# A nanobody against a helix-turn-helix protein from Streptomycetaceae

The surface this nanobody covers is a group of leucine-rich helices, edged with charged residues, and a short strand near the N-terminus. It belongs to a helix-turn-helix domain-containing protein from Streptomycetaceae, and the sequence may be just one domain of it. Every structure here is computed, and every effect on binding is a judgement drawn from those models rather than a measurement.

Target: MTFQPEQLIRSAADLAMSLRDLRKRAGLSQIRLAQRCAMSQTKLSNIETGRVSPNLVDVELILRALEASPDVTALKS

Starting nanobody: QVQLVESGGGLVQPGGSLRLSCAASGISLYILAAGWYRQAPGKQRELVARSALRRLKEYADSVKGRFTISRDNDKSTVYLQMNSLKPEDTAVYYCNIYFVNLDTLGTIDSWGQGTQVTVSS

A model of the two together, with the target as the first chain:
Amino acid sequence: MTFQPEQLIRSAADLAMSLRDLRKRAGLSQIRLAQRCAMSQTKLSNIETGRVSPNLVDVELILRALEASPDVTALKS
Amino acid sequence: QVQLVESGGGLVQPGGSLRLSCAASGISLYILAAGWYRQAPGKQRELVARSALRRLKEYADSVKGRFTISRDNDKSTVYLQMNSLKPEDTAVYYCNIYFVNLDTLGTIDSWGQGTQVTVSS
């Protein structure tokens, strides 16, 4: 058993991995998420791999797009 | 400096309900993932409930249908609604919040100090 009560501050690379993991858990392809964010798939890929550091606007767009349900909901139109 | 404030624990009779809260303060943040874990004396810490973003993802089998994890990103707060409590739910409950610091865009994995839940007649 491990319990880690201490807070860890992480680098921008950790954000990149976290965004990628969240996208996969949300069931979204890079193409689909990039479309929701009005950014190219290449830019999203570079953000997820840490090659490009996103700015605050990029992060907020990605997180809000990740909170939206996948297309499997009744919201398909 | 992030501070997690846990509340809502205590002593309750079997069949009762409690709502645990875990509020993060001190910085501008966005919760990426959150979870509740519990540890009874002499036992390993175990996952109780976990979510990625706001959608509910995973519950321990022993709590399914009785416990509900939720969160309010605007308040930077994670909740655990515990219904139909049983003596075997007695433990120290810990919240875990993984979030991005919106000022630095770094990520932080933080744990609460724990809150005691005791279910006893």

Numbering runs sequentially along each chain, without an antibody scheme. Substitutions are always in the binder. Each design is built on and compared with the reference, the best design so far, initially the starting nanobody.

## The CDR loops and the target's strand

Design 1 combines A33R in CDR1 with L56Y in CDR2, where neither original residue steadily touches the target. Is the pair predicted to make a weaker binder?

Result: Yes, weaker. The model cannot place the nanobody with confidence, and the original contacts offer no explanation.

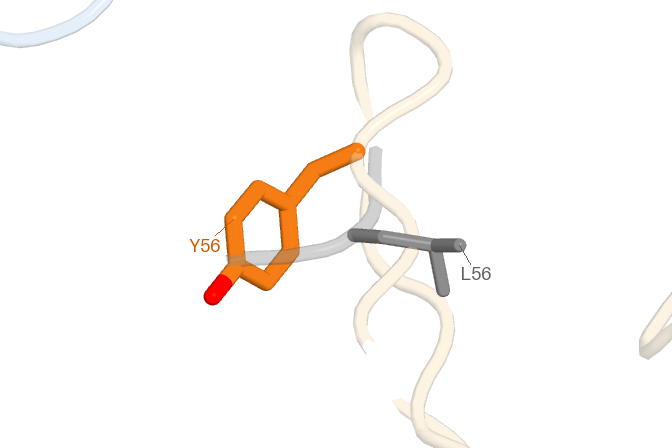
L56Y in close-up, with the old side chain gray and the new one orange; target residues, blue in these views, are too distant to appear here. In every panel, a dashed line is a polar contact in that particular model; the text follows the consensus of the predictions, so the two can differ.

Design 2 makes R54P and L105F. In CDR2, R54 has a backbone hydrogen bond to target E67; in CDR3, L105 rests on target N55, L56 and V59. Is affinity likely to rise or fall?

Result: Likely to fall, with no reliable pose. Proline may constrain the loop, or phenylalanine may be too bulky.

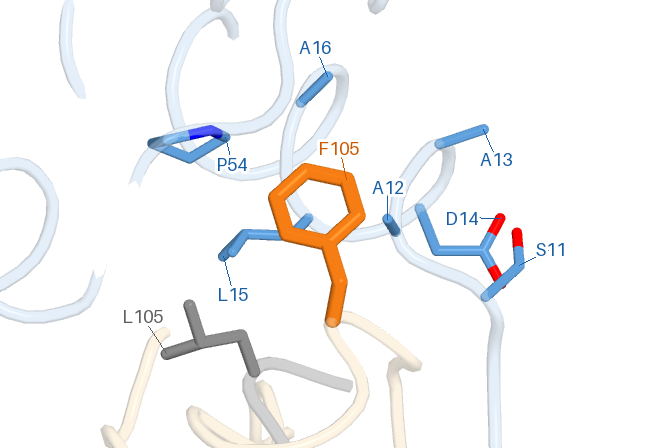
L105F laid onto the reference pose, near target S11, A12, L15 and P54.

Design 3 pairs Y98L with L105E, both in CDR3. Y98 lies against target S18 and hydrogen-bonds to it, while L105 covers target L56 and V59. True or false: predicted binding strengthens?

Result: False; it gets weaker, and the pose becomes uncertain. Leucine cannot replace tyrosine's hydrogen bond, and glutamate brings charge to a greasy patch, so either could contribute.

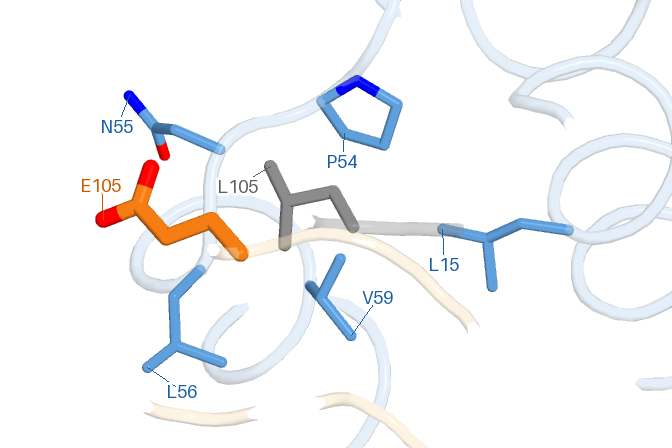
L105E with target L15, P54, N55, L56 and V59.

Design 4 introduces T107N and I108T in CDR3. T107 pairs backbone to backbone with target R10 and touches target L15; I108 only grazes the target's strand. Do they strengthen the modelled hold?

Result: No, binding gets weaker, and no dependable pose emerges. Asparagine favors strand geometry less than threonine does, which might loosen the pairing.

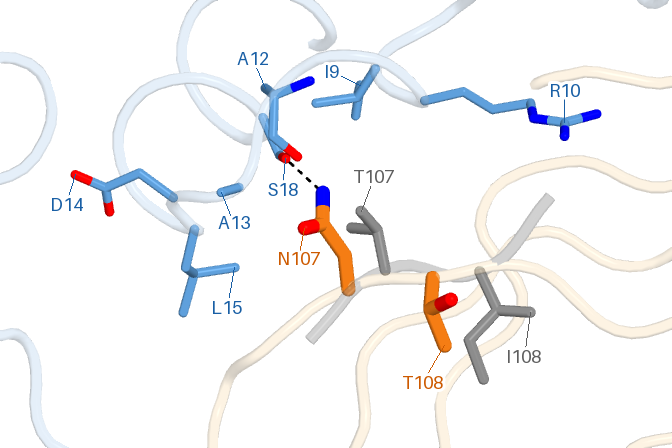
T107N and I108T beside target I9, R10, D14, L15 and S18.

Design 5 carries L53V and T107R. L53, in CDR2, nestles against target L22, L66 and E67, and T107 sits by target R10 and L15. What happens to the predicted strength of the complex?

Result: It weakens, leaving the placement unresolved. Valine may be too short to reach the leucines, and arginine may be repelled by target R10.

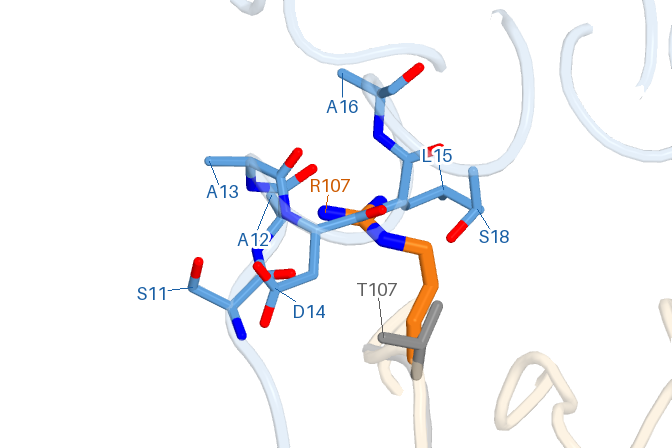
T107R laid onto the reference pose, near target S11, D14, L15 and S18.

Design 6 tries L105M and T107D, replacing side chains that touch target V59 and L15, respectively. Should we expect a weaker binder?

Result: Yes, weaker, again without a trustworthy pose. Methionine keeps the nonpolar character, so aspartate beside target L15 is the likelier culprit, though neither is tested alone.

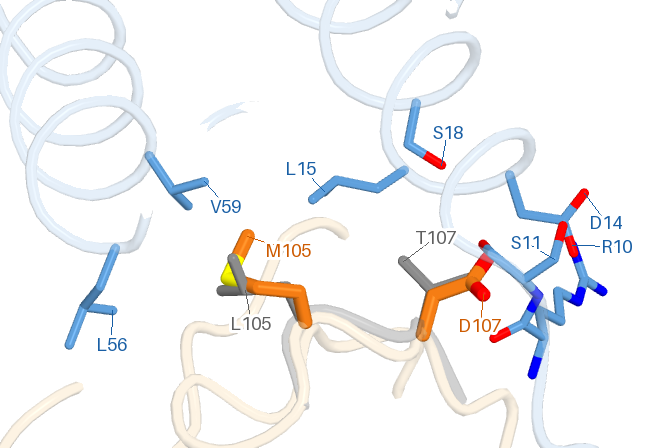
L105M and T107D laid onto the reference pose, among target R10, D14, L15, L56 and V59.

Design 7 joins L53Y with D109I. L53 contacts target L22, L66 and E67, while D109 in CDR3 pairs its backbone with target L8. Is a gain or a loss of affinity likely?

Result: A loss is likely, and the model settles on no clear pose. Isoleucine can still make backbone bonds, so crowding by the tyrosine is a plausible cause.

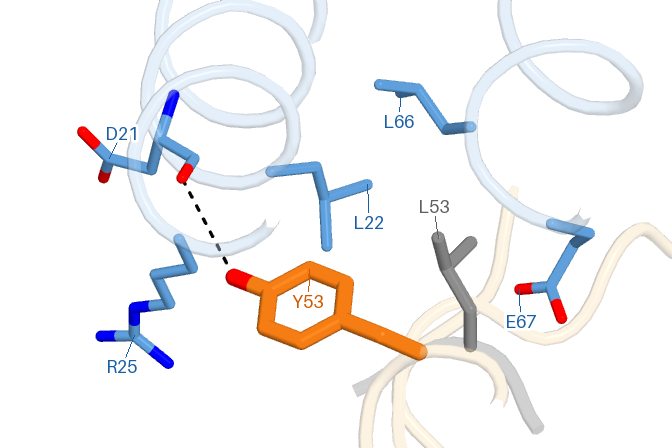
L53Y with target D21, L22, R25, L66 and E67.

## Around the target's R10, S18 and R25

Design 8 makes A33R and Y98D. A33 has no steady partner, and Y98 hydrogen-bonds to target S18. True or false: these are predicted to strengthen binding?

Result: True, binding improves, and this design becomes the reference. R33 forms a salt bridge with target D21, D98 forms one with target R10, and framework W111 gains a backbone bond to target E6. R33 also lies near the like charge of target R10. Aspartate may offset that repulsion and make room for the arginine, which could explain why A33R fares differently in design 1.

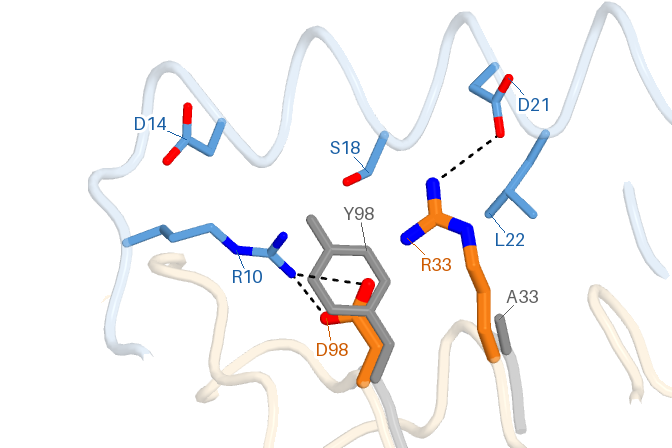
Y98D and A33R facing target R10, D14, S18, D21 and L22.

Design 9 combines Y30I with L105D. Y30, in CDR1, leans on target L63, and L105 on target N55, L56 and V59. Does the pair tighten the predicted hold?

Result: No, binding stays roughly where it was, and the reference is kept. I30 now covers target L56, V59 and E60, while D105 hydrogen-bonds to target S53 and touches target A12. Binder E58 also gains a salt bridge to target R25. The interface seems to rearrange, with isoleucine taking over the vacated patch.

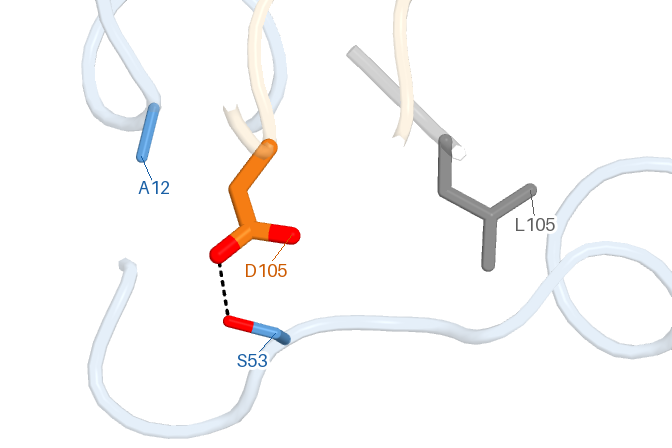
L105D near target A12 and S53, with the old binder laid onto the new pose.

Design 10 brings R54G and T107Y. R54 has its backbone bond to target E67; T107 hydrogen-bonds to target R10 and touches target L15. What do they do to the modelled complex?

Result: They strengthen it, giving a new reference. Y107 keeps the backbone pairing, spreads across target R10, D14, L15 and S18, and hydrogen-bonds to that serine. G54 only brushes target A26 and L66, but binder L53 now reaches target L63. The ring probably fills space that threonine leaves empty, although glycine may also help CDR2 settle.

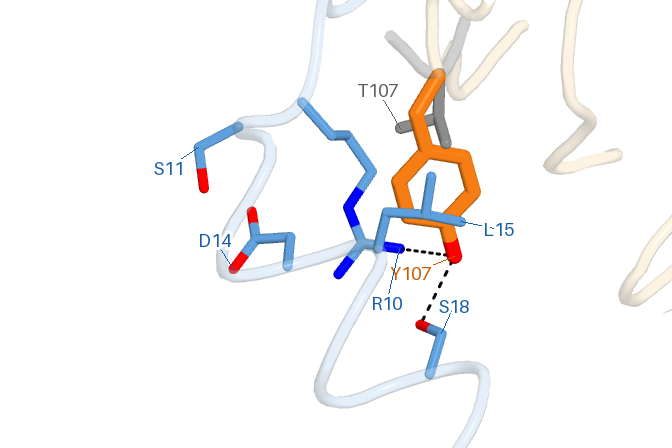
T107Y against target R10, S11, D14, L15 and S18.

Design 11 makes L56Y and G106L. Binder L56 now rests on target R25, whereas G106 in CDR3 has no steady contact. Is the computed binding weaker?

Result: No, stronger, and both substitutions enter the reference. Y56 lies against target R25 and adds a hydrogen bond, as suits an aromatic ring with a hydroxyl. L106 merely skims target I9, and binder L102 gains contact with target E60. Unlike in design 1, position 56 already meets the arginine, which may be why tyrosine suits it here; L106 could also contribute.

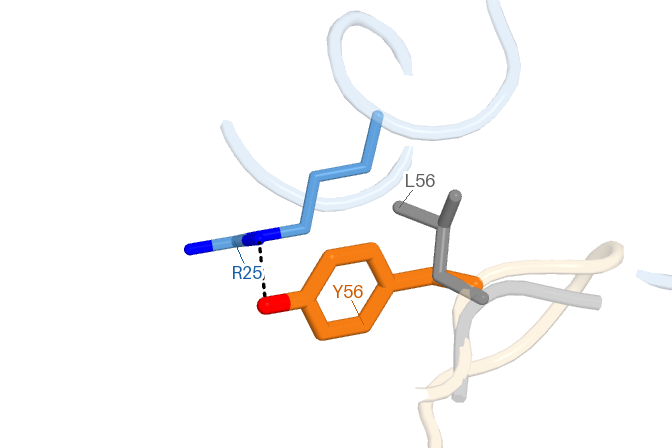
Binder L56Y beside target R25.

Design 12 pairs R33N with R55Y. R33 bridges to target D21 and hydrogen-bonds to target S18, close to target R10; R55 in CDR2 has no lasting partner. Is affinity likely to be gained or lost?

Result: Likely neither, so the reference stands. N33 gives up those bonds and hardly reaches target L22. Y55 hydrogen-bonds to the backbone of target L22 and lies on target R25, A26, L66 and V72, so a gain may be cancelling a loss.

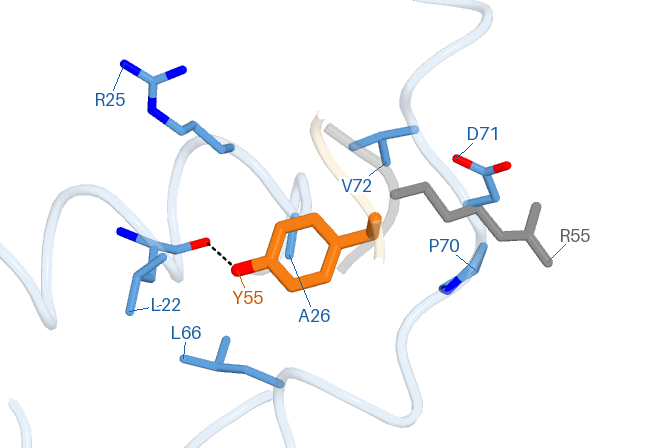
R55Y among target L22, R25, A26, L66 and V72.

## CDR3 and CDR1 against the helices

Design 13 introduces L102G and Y107D. L102, in CDR3, touches target E60, and Y107 spans target R10, D14, L15 and S18. True or false: modelled binding improves?

Result: False; it gets much weaker, with no credible pose. Both substitutions remove large side chains, and aspartate may additionally be repelled by target D14.

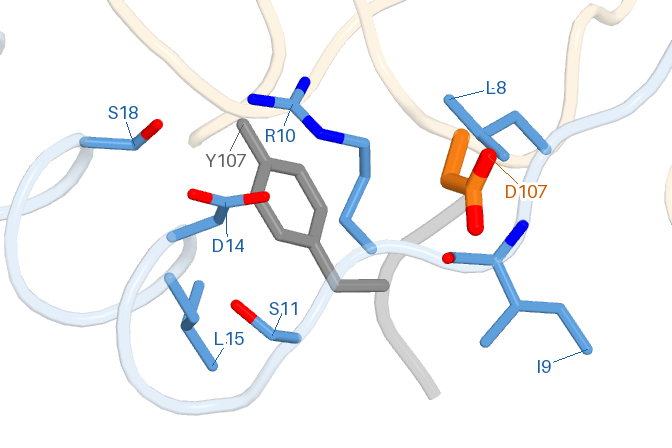
Y107D laid onto the reference pose, near target R10, D14, L15 and S18.

Design 14 makes L32I and L102N. L32, in CDR1, sits against target L22 and L63, and L102 against target E60. Is the nanobody expected to hold on more firmly?

Result: No, binding gets far weaker, and its position is uncertain. Isoleucine's different branching may fit the leucines poorly. Alternatively, position 102 may need a nonpolar side chain, which would also fit design 13.

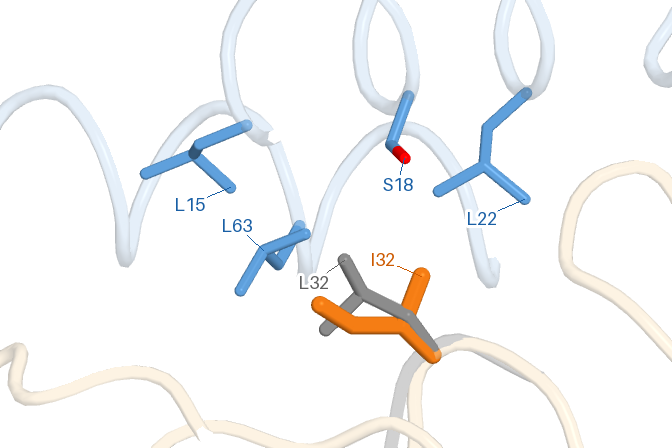
L32I laid onto the reference pose, with target L15, S18, L22 and L63.

Design 15 combines Y30I with Y107T. Y30 lies on target L63 and R64, and Y107 covers the target from R10 to S18. How does the predicted strength of the complex respond?

Result: It weakens. I30 keeps only target L63. T107 retains the backbone pairing and target L15, but loses target D14 and S18, while binder L102 shifts from target E60 to L56. The smaller contact area probably accounts for the decline.

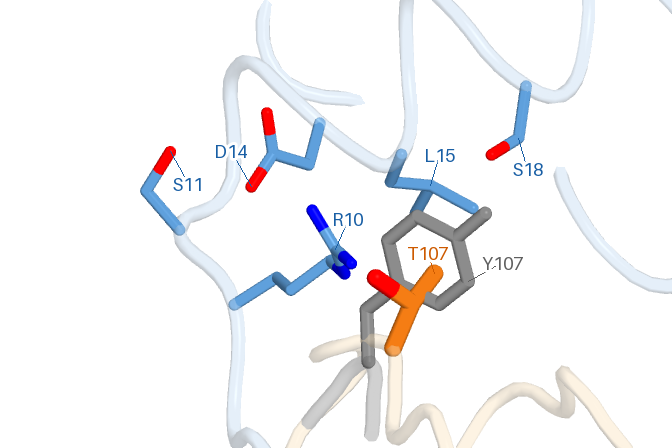
Y107T with target R10, S11, D14, L15 and S18.

Design 16 makes D103R and Y107T. D103, in CDR3, scarcely meets target L56, while Y107 has its broad contact and its hydrogen bond to target S18. Is this predicted to be a weaker binder?

Result: Yes, weaker. R103 finds no steady partner, T107 again covers less, and binder L32 and L102 lose target L63 and E60, respectively. Two declines sharing Y107T suggest that the tyrosine matters, although neither isolates it.

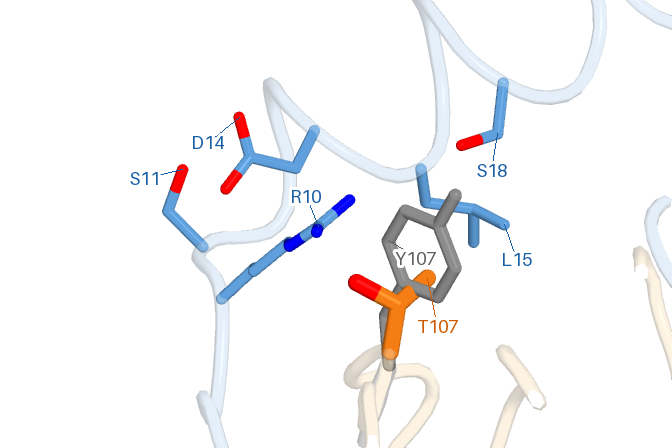
Y107T, in the design carrying D103R, beside target R10, D14, L15 and S18.

Design 17 carries R33H and D98I. R33 bonds to target D21 and S18, while D98 now only lightly touches target R10 and S18. Is affinity likely to go up or down?

Result: Likely down, by a large margin. H33 hydrogen-bonds to target S18 and touches target L22, but the salt bridge disappears. I98 has no steady contact, and binder Y107 loses its bond to target S18. Since design 12 tolerates losing R33, albeit alongside R55Y, a nonpolar residue at 98 may be much of the problem.

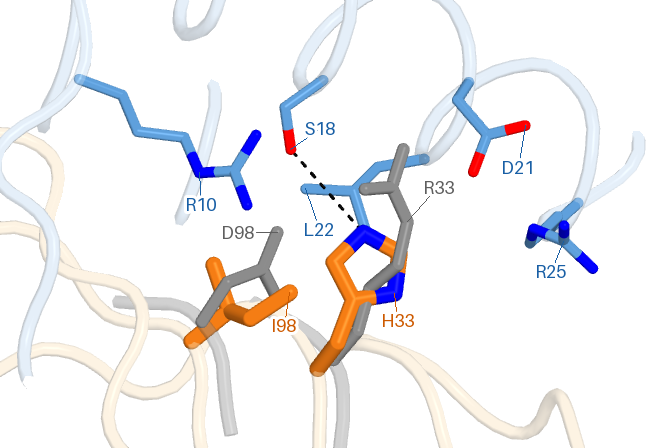
R33H and D98I near target R10, S18, D21, L22 and R25.

## What this target wants

The best overall is design 11, carrying A33R, R54G, L56Y, Y98D, G106L and T107Y. Its predicted binding is far better than the starting nanobody's, with moderate confidence in the interface.

Final nanobody: QVQLVESGGGLVQPGGSLRLSCAASGISLYILRAGWYRQAPGKQRELVARSALGRYKEYADSVKGRFTISRDNDKSTVYLQMNSLKPEDTAVYYCNIDFVNLDTLLYIDSWGQGTQVTVSS

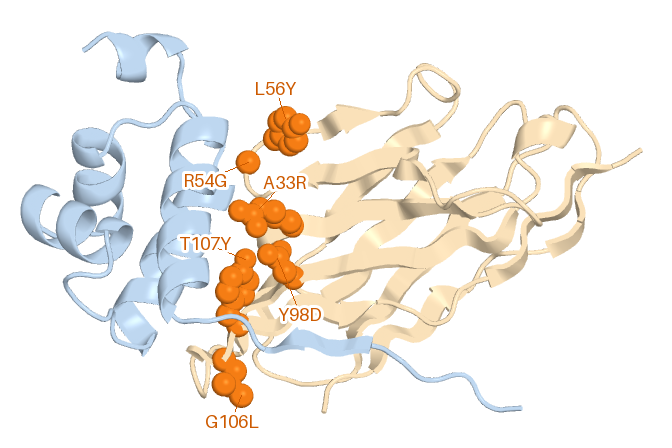
The whole final complex, with the target pale blue, the binder pale orange and side chains that differ from the start as orange spheres.

The predictions favor a binder that pairs with the target's strand, through backbone bonds from positions 107, 109 and 111 to target R10, L8 and E6. Over the helices they favor nonpolar cover: binder L32 and L53 on target L22 and L63, V100 on target L15, L102 by target E60, and L105 on target L56 and V59.

At the polar edges, they favor tyrosine at 107 across target R10, D14, L15 and S18, tyrosine at 56 against target R25, and arginine at 33 for target D21, accompanied by aspartate at 98.

They argue against small or charged residues at 107, aliphatic ones at 98, and replacing the leucines at 32, 53 and 102. Because every design changes two positions, these preferences remain inferences, and several seem to depend on the neighboring residues.